# Reading a nanobody loop against a DUF192 domain, one swap at a time

The target is a DUF192 domain-containing protein from the Terrabacteria group, and the binder is a nanobody of 115 residues. Everything said here about binding rests on computed structure predictions: the shapes and the outcomes are modelled, and nothing has been measured.

Here is the target sequence: MLTVEVAETDEDRAQGLMGRTSLPDDHGMVFIFFEEHLGGFWMKNTLIPLSIAFFGQDGEILDILDMKPCKKDPCPTYDPGVSYWGALEVNRGAFGAWGVSVGDRIRMN

And here is the starting nanobody: EVQLVESGGGLVQTGDSLRLSCAASGSGLSSKAMAWFRQAPGKQRELVARVTPDLITNYADFAKVRFTISRDTAKQTVYLQMSSLRPEDTAVYYCAVEFGPIFYWGQGTQVTVSS

Predicted starting complex, target first:
């Protein structure tokens, strides 16, 4: 069972996990765009290593990437190469520890 | 909803200049940094230039001399003036807006520089 913070507004999404020095192992942040999003993520001002799962409107995981903290431009960007409905960020390696992979389905209640 | 539409790309010769434009729409864009990225075949997307709402600019090393980013906040438009183009500048150029950890980008405009 994963406890998530939900980033649904432009303001919430703009903050993300920036500045956090830790994230509990059973916690994450889910970003919901409410439309097919064409774009990517970067780790600028994000201080902890994360993994990200990009998912479709039905919750199917489309791609999982590991991401490194970045303090100085230019920062690398991360995207699944397709549009997506949302993304879930967790501590790096957590999806592997949970046995979660591409094709699994995220459900939110 | 954020939409970005790039234009101004095309086929040019080495030494030519070209001006790219990006029309942006959506709420809250006047307070966000905007940027141009490029992606050549088989390479990662890389930053070209970035401009803040306060008109502070940052350039990749390859762009510092030859490229200028500018921004018209009233029109929600960002430009990339490219001069002294070289074959290695051949890429799809993407306009982007930064929302913290998230980018929105358009579908890109192709720039091809022949020798």

Binder residues are counted straight along the chain, not by an antibody numbering scheme.

In the starting model, CDR3 does most of the touching. E98 and F103 lie against the target's W42, P101 sits by A14 on a target helix, and I102 reaches a greasy group made of the target's F31, F33 and F41 along with R13. Y104 rests on the target's H37. Backbone hydrogen bonds run alongside: F103 pairs with the target's G40, W105 with its L38, and P101 with its W42. Outside CDR3, the binder's R50 forms a salt bridge with the target's D73, though it also sits close to the like-charged K44.

Each swap below is made on the template, meaning the best design so far. A swap joins the template only if it is predicted to do better.

## The CDR3 stretch facing W42 and H37

Does F103N cost us anything in predicted binding to the target? F103 is near the end of CDR3, its ring against the target's W42 and T77 and its backbone bonded to H37 and G40. Yes: predicted binding is lost, by a large margin, and F103 stays. The model doesn't settle on a trustworthy placement for N103, so there are no new contacts to read. Asparagine is smaller and polar, which is probably a poor exchange for a greasy ring beside a tryptophan.

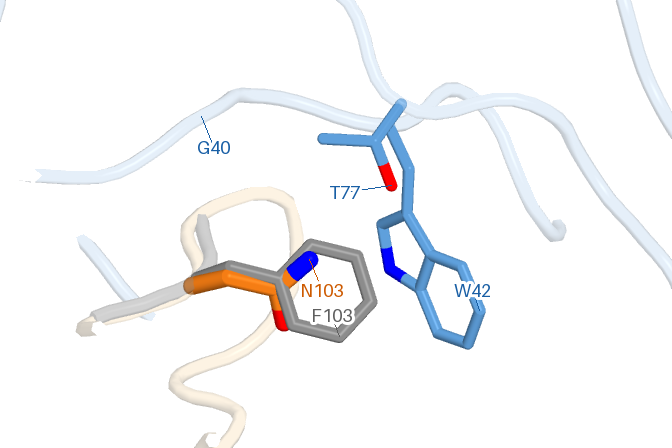
F103N in close-up, with the old side chain in gray, the new one in orange and the target's G40, W42 and T77 in blue. Throughout, dashed lines are the polar contacts of just the one model drawn; the discussion ignores those that don't recur across predictions.

How would you characterise the impact of Y104G on the bound state? Y104 is the next residue along, and its side chain lies against the target's H37. The bound state is heavily destabilised in the prediction, so the template keeps its tyrosine. The variant's own pose is too uncertain to interpret. Glycine has no side chain to offer H37, and that loss may be what hurts.

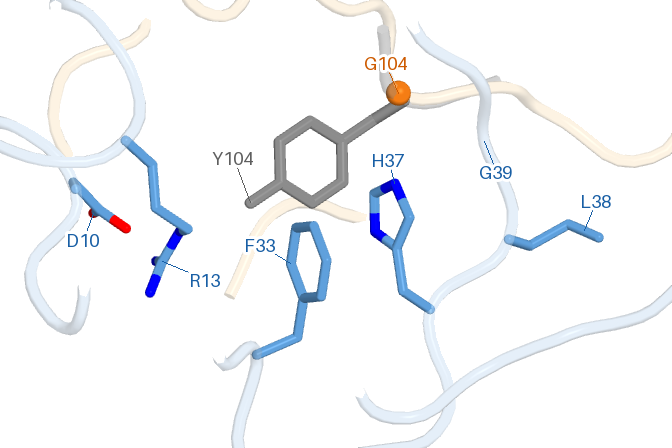
Y104G laid onto the earlier design's pose, with the target's D10, R13, F33, H37, L38 and G39.

Is the interaction with the target likely to be reinforced by G100V? G100 sits in the middle of CDR3 and has no side chain; its one contact is a backbone hydrogen bond to the target's W42. No, the interaction is predicted to be undermined, plainly though not drastically, and G100 remains. The valine's position isn't reliable enough to list contacts. One guess is crowding, since valine adds bulk where there was none.

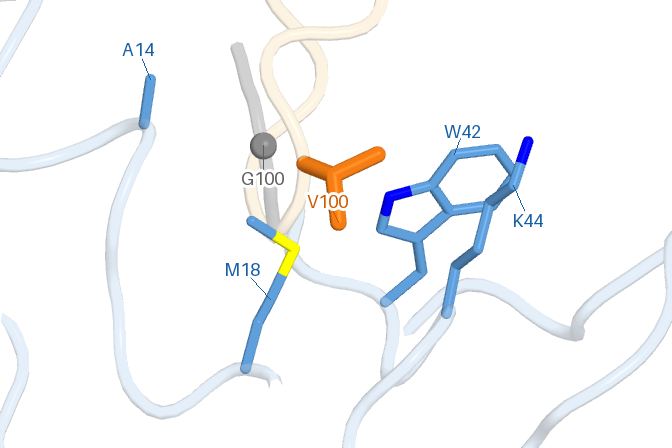
G100V in close-up, with the target's A14, M18, W42 and K44.

quick q: does F103M make the binder bind the target better? This returns to F103, with its ring on the target's W42 and T77 and its backbone bonds to H37 and G40. No, it's predicted to bind worse, a clear step down but a smaller one than asparagine's. The template is unchanged. Again the model gives no dependable view of the new residue. Methionine is greasy too, so polarity can't be the explanation here, and the contacts don't supply another.

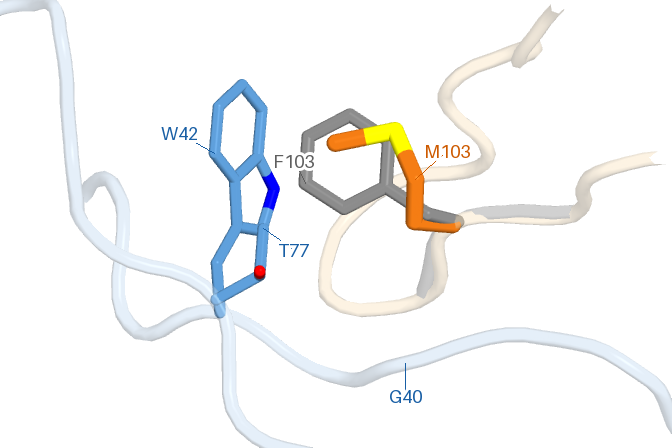
F103M in close-up, with the target's G40, W42 and T77.

## Position 101, between the A14 helix and E89

what's the verdict on P101K? P101 touches the target's A14 and shares a backbone hydrogen bond with its W42. Favourable: predicted binding improves by a large margin, and K101 joins the template. The backbone bond to W42 survives and a second one forms with A14. The lysine side chain lies along the target's F31 and F41 and makes a salt bridge with E89. Some contacts are given up nearby, F99 with the target's D10 and I102 with its F31. The likely gain is charge: a positive side chain now meets a negative one on the target.

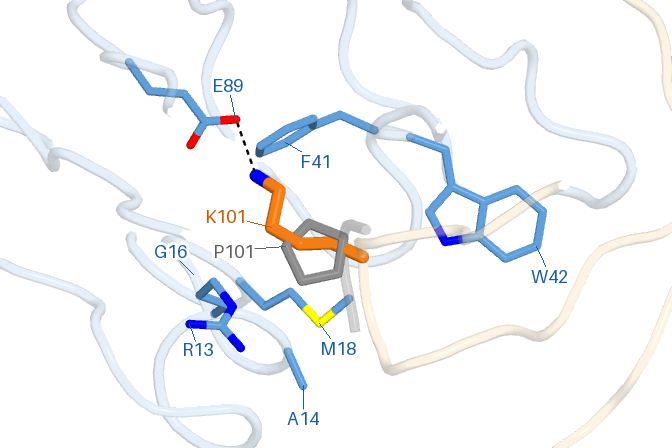
P101K in close-up, with the target's R13, A14, G16, M18, F41, W42 and E89.

Does K101W cost us anything in predicted binding? The new K101 has its salt bridge to the target's E89, its contact with F31 and F41, and backbone bonds to A14 and W42. Yes, a great deal of predicted binding is lost, so the lysine stays. The tryptophan has no clear placement in the model. It is large and carries no charge, so it can't replace the salt bridge to E89, which is a plausible reason for the drop.

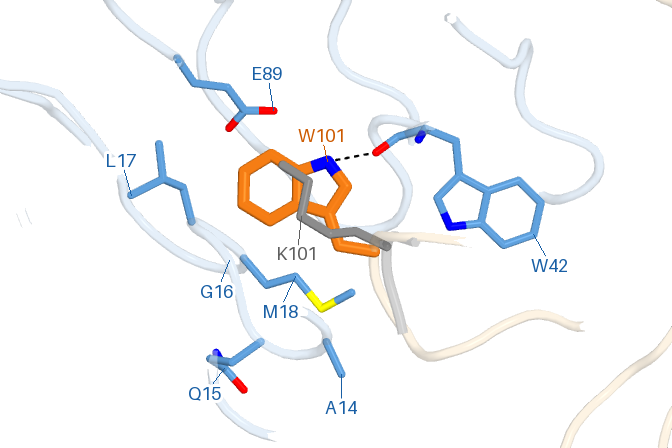
K101W in close-up, with the target's A14, Q15, G16, L17, M18, W42 and E89.

## Position 103, along the G40 strand

How would you characterise the impact of F103L on the bound state? F103 still has its ring against the target's W42 and T77, with backbone bonds to H37 and G40. The bound state is predicted to be stabilised, a solid gain, and L103 enters the template. Both backbone bonds remain, W42 and T77 are still covered, and the side chain now touches G40 as well. Elsewhere, the binder's K101 picks up contact with the target's M18. A smaller greasy side chain may simply sit closer to the G40 strand, though methionine's poor showing, on an earlier template, warns that size and greasiness aren't the whole story.

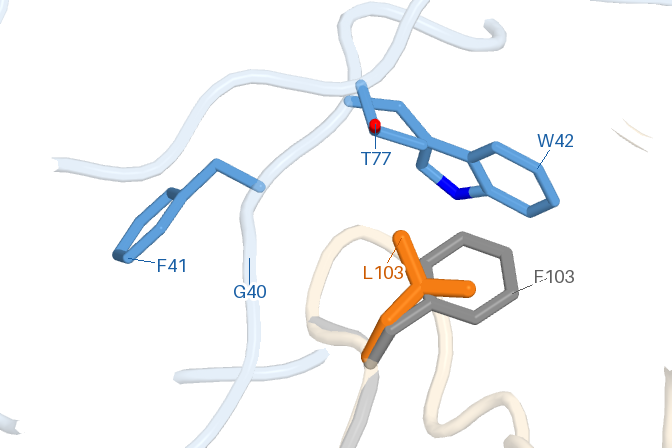
F103L in close-up, with the target's G40, F41, W42 and T77.

Is the interaction with the target likely to be reinforced by L103S? L103 covers the target's G40, W42 and T77 while its backbone bonds to H37 and G40. No, it is likely to be badly undermined, and the leucine stays. The backbone bonds persist, and the serine side chain adds a hydrogen bond to G40's backbone, but the greasy contact with W42 and T77 is gone. Around it, the binder's R45 gains a salt bridge with the target's D79, while L47 loses P74 and E98 loses W42. The added polar bonds evidently don't make up the difference; serine is probably too small and polar to cover W42.

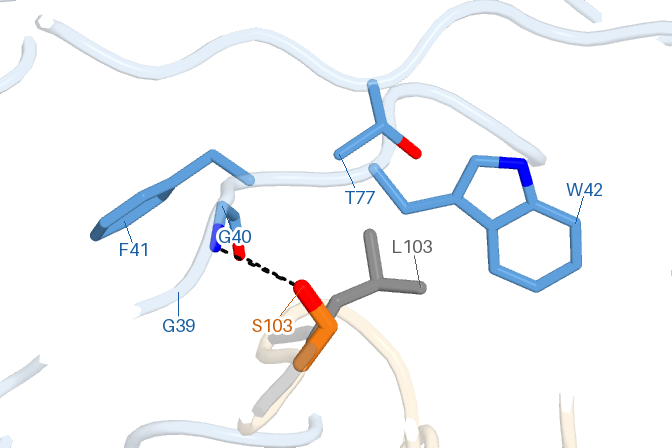
L103S in close-up, with the target's G39, G40, F41, W42 and T77.

## Position 100, between W42 and M18

quick q: does G100L make the binder bind the target better? G100 still offers only its backbone hydrogen bond to the target's W42. No, it's predicted to bind far worse, and the glycine holds its place. The leucine does find partners, touching the target's A14 and M18, but the backbone bond to W42 disappears. K101 shifts too, leaving M18 and using its side chain to bond to W42's backbone. Bulk at a spot that had none is the likeliest culprit.

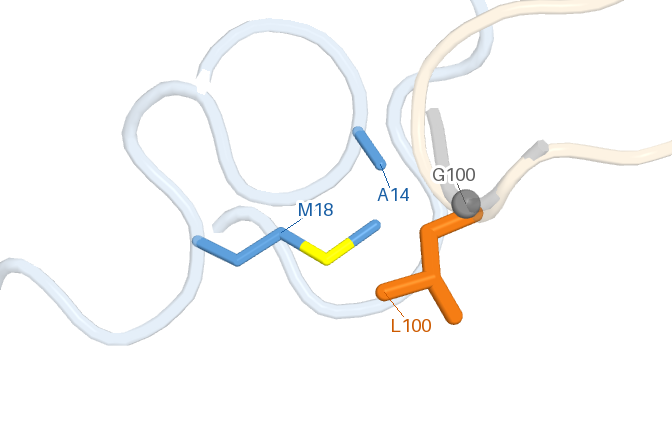
G100L in close-up, with the target's A14 and M18.

what's the verdict on G100M? It starts from the same glycine and the same backbone bond to the target's W42. Unfavourable, with much weaker predicted binding, so G100 is kept once more. This time the bond to W42 survives, and methionine also touches the target's A14 and M18. Losing that bond therefore can't be the general explanation at this position. Added size remains the simplest one.

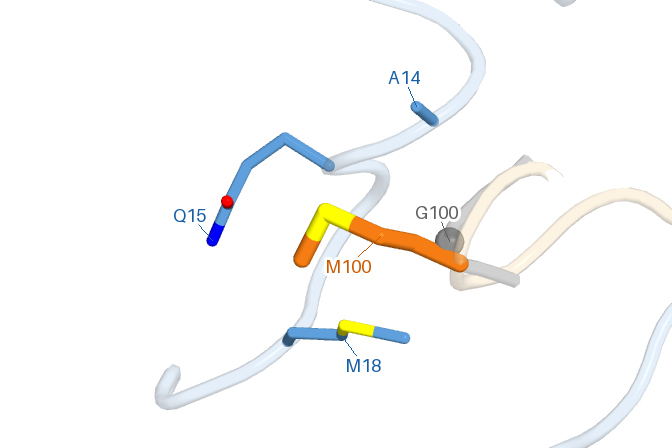
G100M in close-up, with the target's A14, Q15 and M18.

## Position 98, against W42

Does E98K cost us anything in predicted binding? E98 opens this part of CDR3, and its side chain lies against the target's W42. Yes, the predicted loss is large, and the glutamate stays. The lysine can't be placed with any certainty. The swap turns a negative charge into a positive one, which may matter, but no contact in the model confirms it.

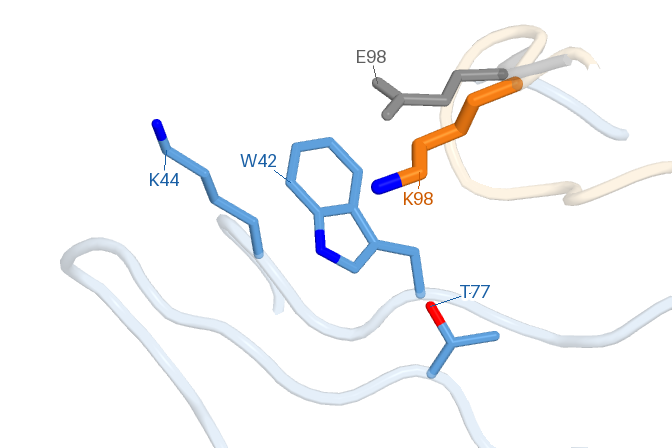
E98K in close-up, with the target's W42, K44 and T77.

How would you characterise the impact of E98W on the bound state? The same E98 contact with the target's W42 is at stake. The bound state is strongly destabilised in the prediction, and the template doesn't move. This residue's pose is also unclear. Tryptophan is the bulkiest side chain available, so it may be too big for the space, though that is only a guess.

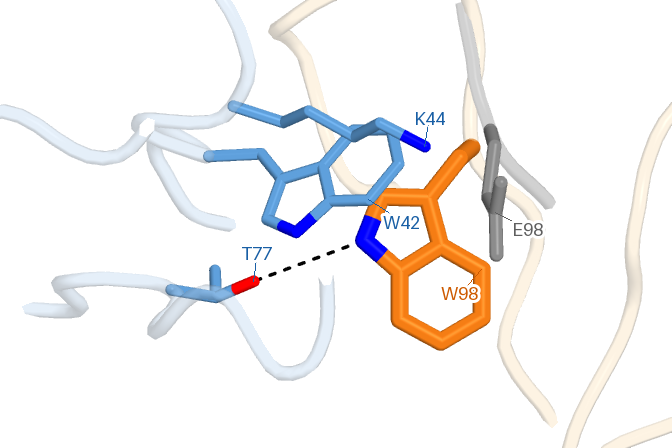
E98W in close-up, with the target's W42, K44 and T77.

## Positions 103 and 104, side by side

Is the interaction with the target likely to be reinforced by L103Y? L103 touches the target's G40, W42 and T77 and has backbone bonds to H37 and G40. No, it is likely to be severely undermined, and L103 stays. The tyrosine keeps both backbone bonds and still reaches W42 and T77, but not G40's surface. Nearby, the binder's L47 loses the target's P74 and W105 loses T77. A larger side chain may be pushing its neighbours out of place.

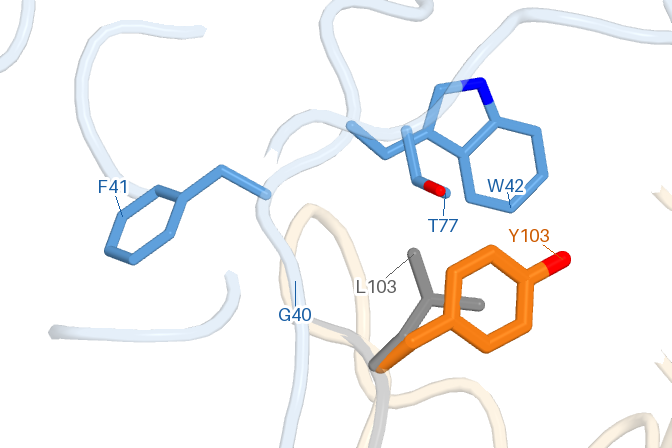
L103Y in close-up, with the target's G40, F41, W42 and T77.

quick q: does Y104M make the binder bind the target better? Y104 lies against the target's H37. No, predicted binding is worse, plainly but not hugely, and the tyrosine remains. The methionine still touches H37, so the contact list alone doesn't explain the drop. What has gone is the aromatic ring, which may suit a histidine neighbour better.

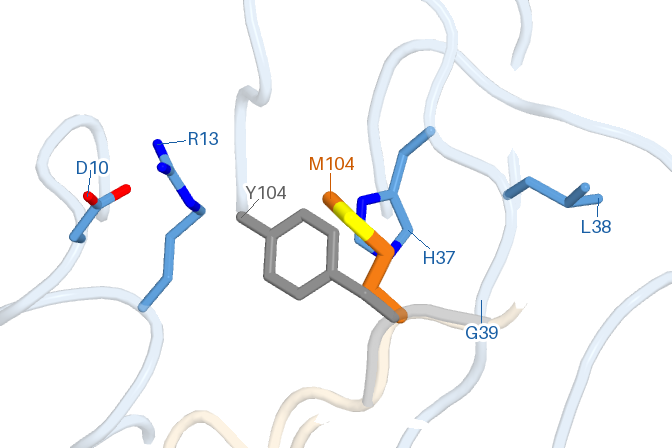
Y104M in close-up, with the target's D10, R13, H37, L38 and G39.

what's the verdict on L103I? Again the template has L103 on the target's G40, W42 and T77, with its backbone bonds to H37 and G40. Unfavourable: predicted binding is far weaker, and leucine is retained. Isoleucine keeps the G40 backbone bond and the contact with W42 and T77, but loses the bond to H37 and the touch on G40. K101's side chain gains a bond to W42's backbone. The two residues match in size and greasiness, so the lost H37 bond is the likeliest clue.

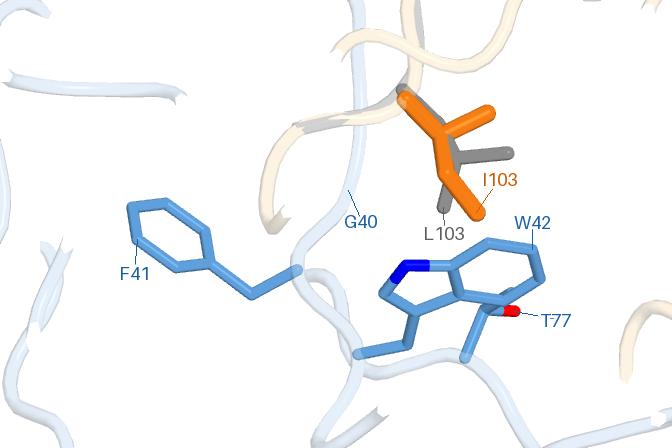
L103I in close-up, with the target's G40, F41, W42 and T77.

## Position 98 and the neighbouring arginines

Does E98Y cost us anything in predicted binding? E98 rests against the target's W42. No, predicted binding goes up, by a clear margin, and Y98 joins the template. The tyrosine lies against the same W42. Further off, the binder's R45 gains a salt bridge with the target's D79, R50 gains one with D73 and is no longer crowded by K44, and I102 touches F31. In return, L47 loses P74 and G100 loses its backbone bond to W42. An aromatic ring is a natural partner for a tryptophan, and that probably helps, although the distant changes can't be separated from it.

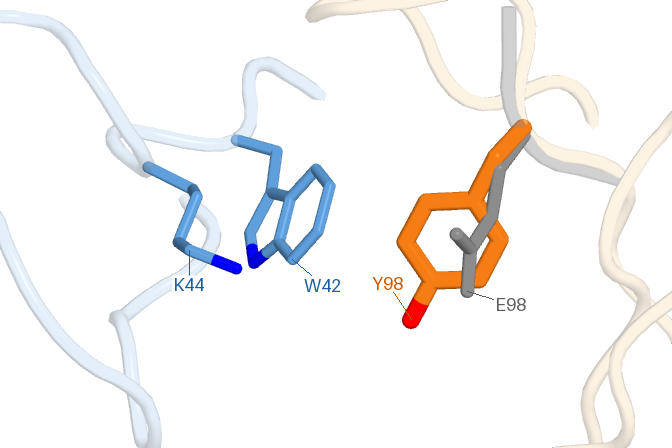
E98Y in close-up, with the target's W42 and K44.

## The finished design and what this target wants

The best design carries P101K, F103L and E98Y, and is predicted to bind far better than the start. Its full sequence is: EVQLVESGGGLVQTGDSLRLSCAASGSGLSSKAMAWFRQAPGKQRELVARVTPDLITNYADFAKVRFTISRDTAKQTVYLQMSSLRPEDTAVYYCAVYFGKILYWGQGTQVTVSS

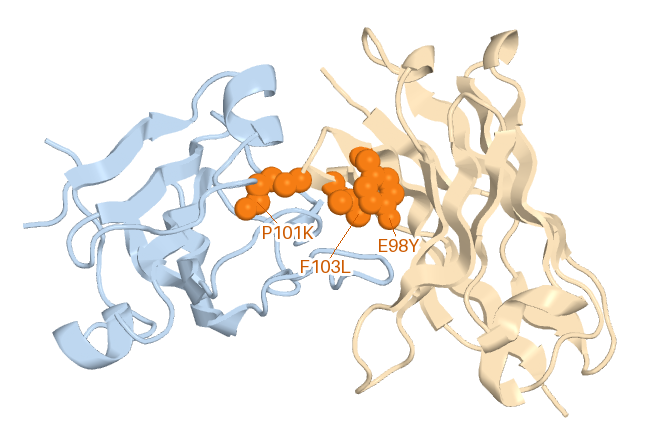
The whole final complex, with the target in pale blue, the binder in pale orange and the changed side chains as orange spheres.

The predictions favor a binder that puts CDR3 across the target's W42, with its neighbours chosen by size and charge. At 98, a tyrosine against W42 does best; glutamate is workable, while lysine and tryptophan both fare badly. At 100, keep glycine: valine, leucine and methionine all hurt, even when they find new contacts.

At 101, the predictions favor a lysine that can reach the target's E89, over either proline or a bulky, uncharged tryptophan. At 103, leucine is the choice. Polar asparagine and serine do poorly, but so do methionine, tyrosine and isoleucine, so being greasy isn't enough and the fit appears to be exacting. At 104, keep tyrosine on the target's H37, since both glycine and methionine lose ground.

Other contacts look useful but were never tested by a swap: I102 among the target's R13, F31, F33 and F41, W105 along L38 to G40, and the salt bridges from R45 to D79 and R50 to D73. Preserving them is sensible, not proven. The broader caution is that an extra contact is not a gain in itself, as several of the weaker variants made new ones and were still predicted to bind worse.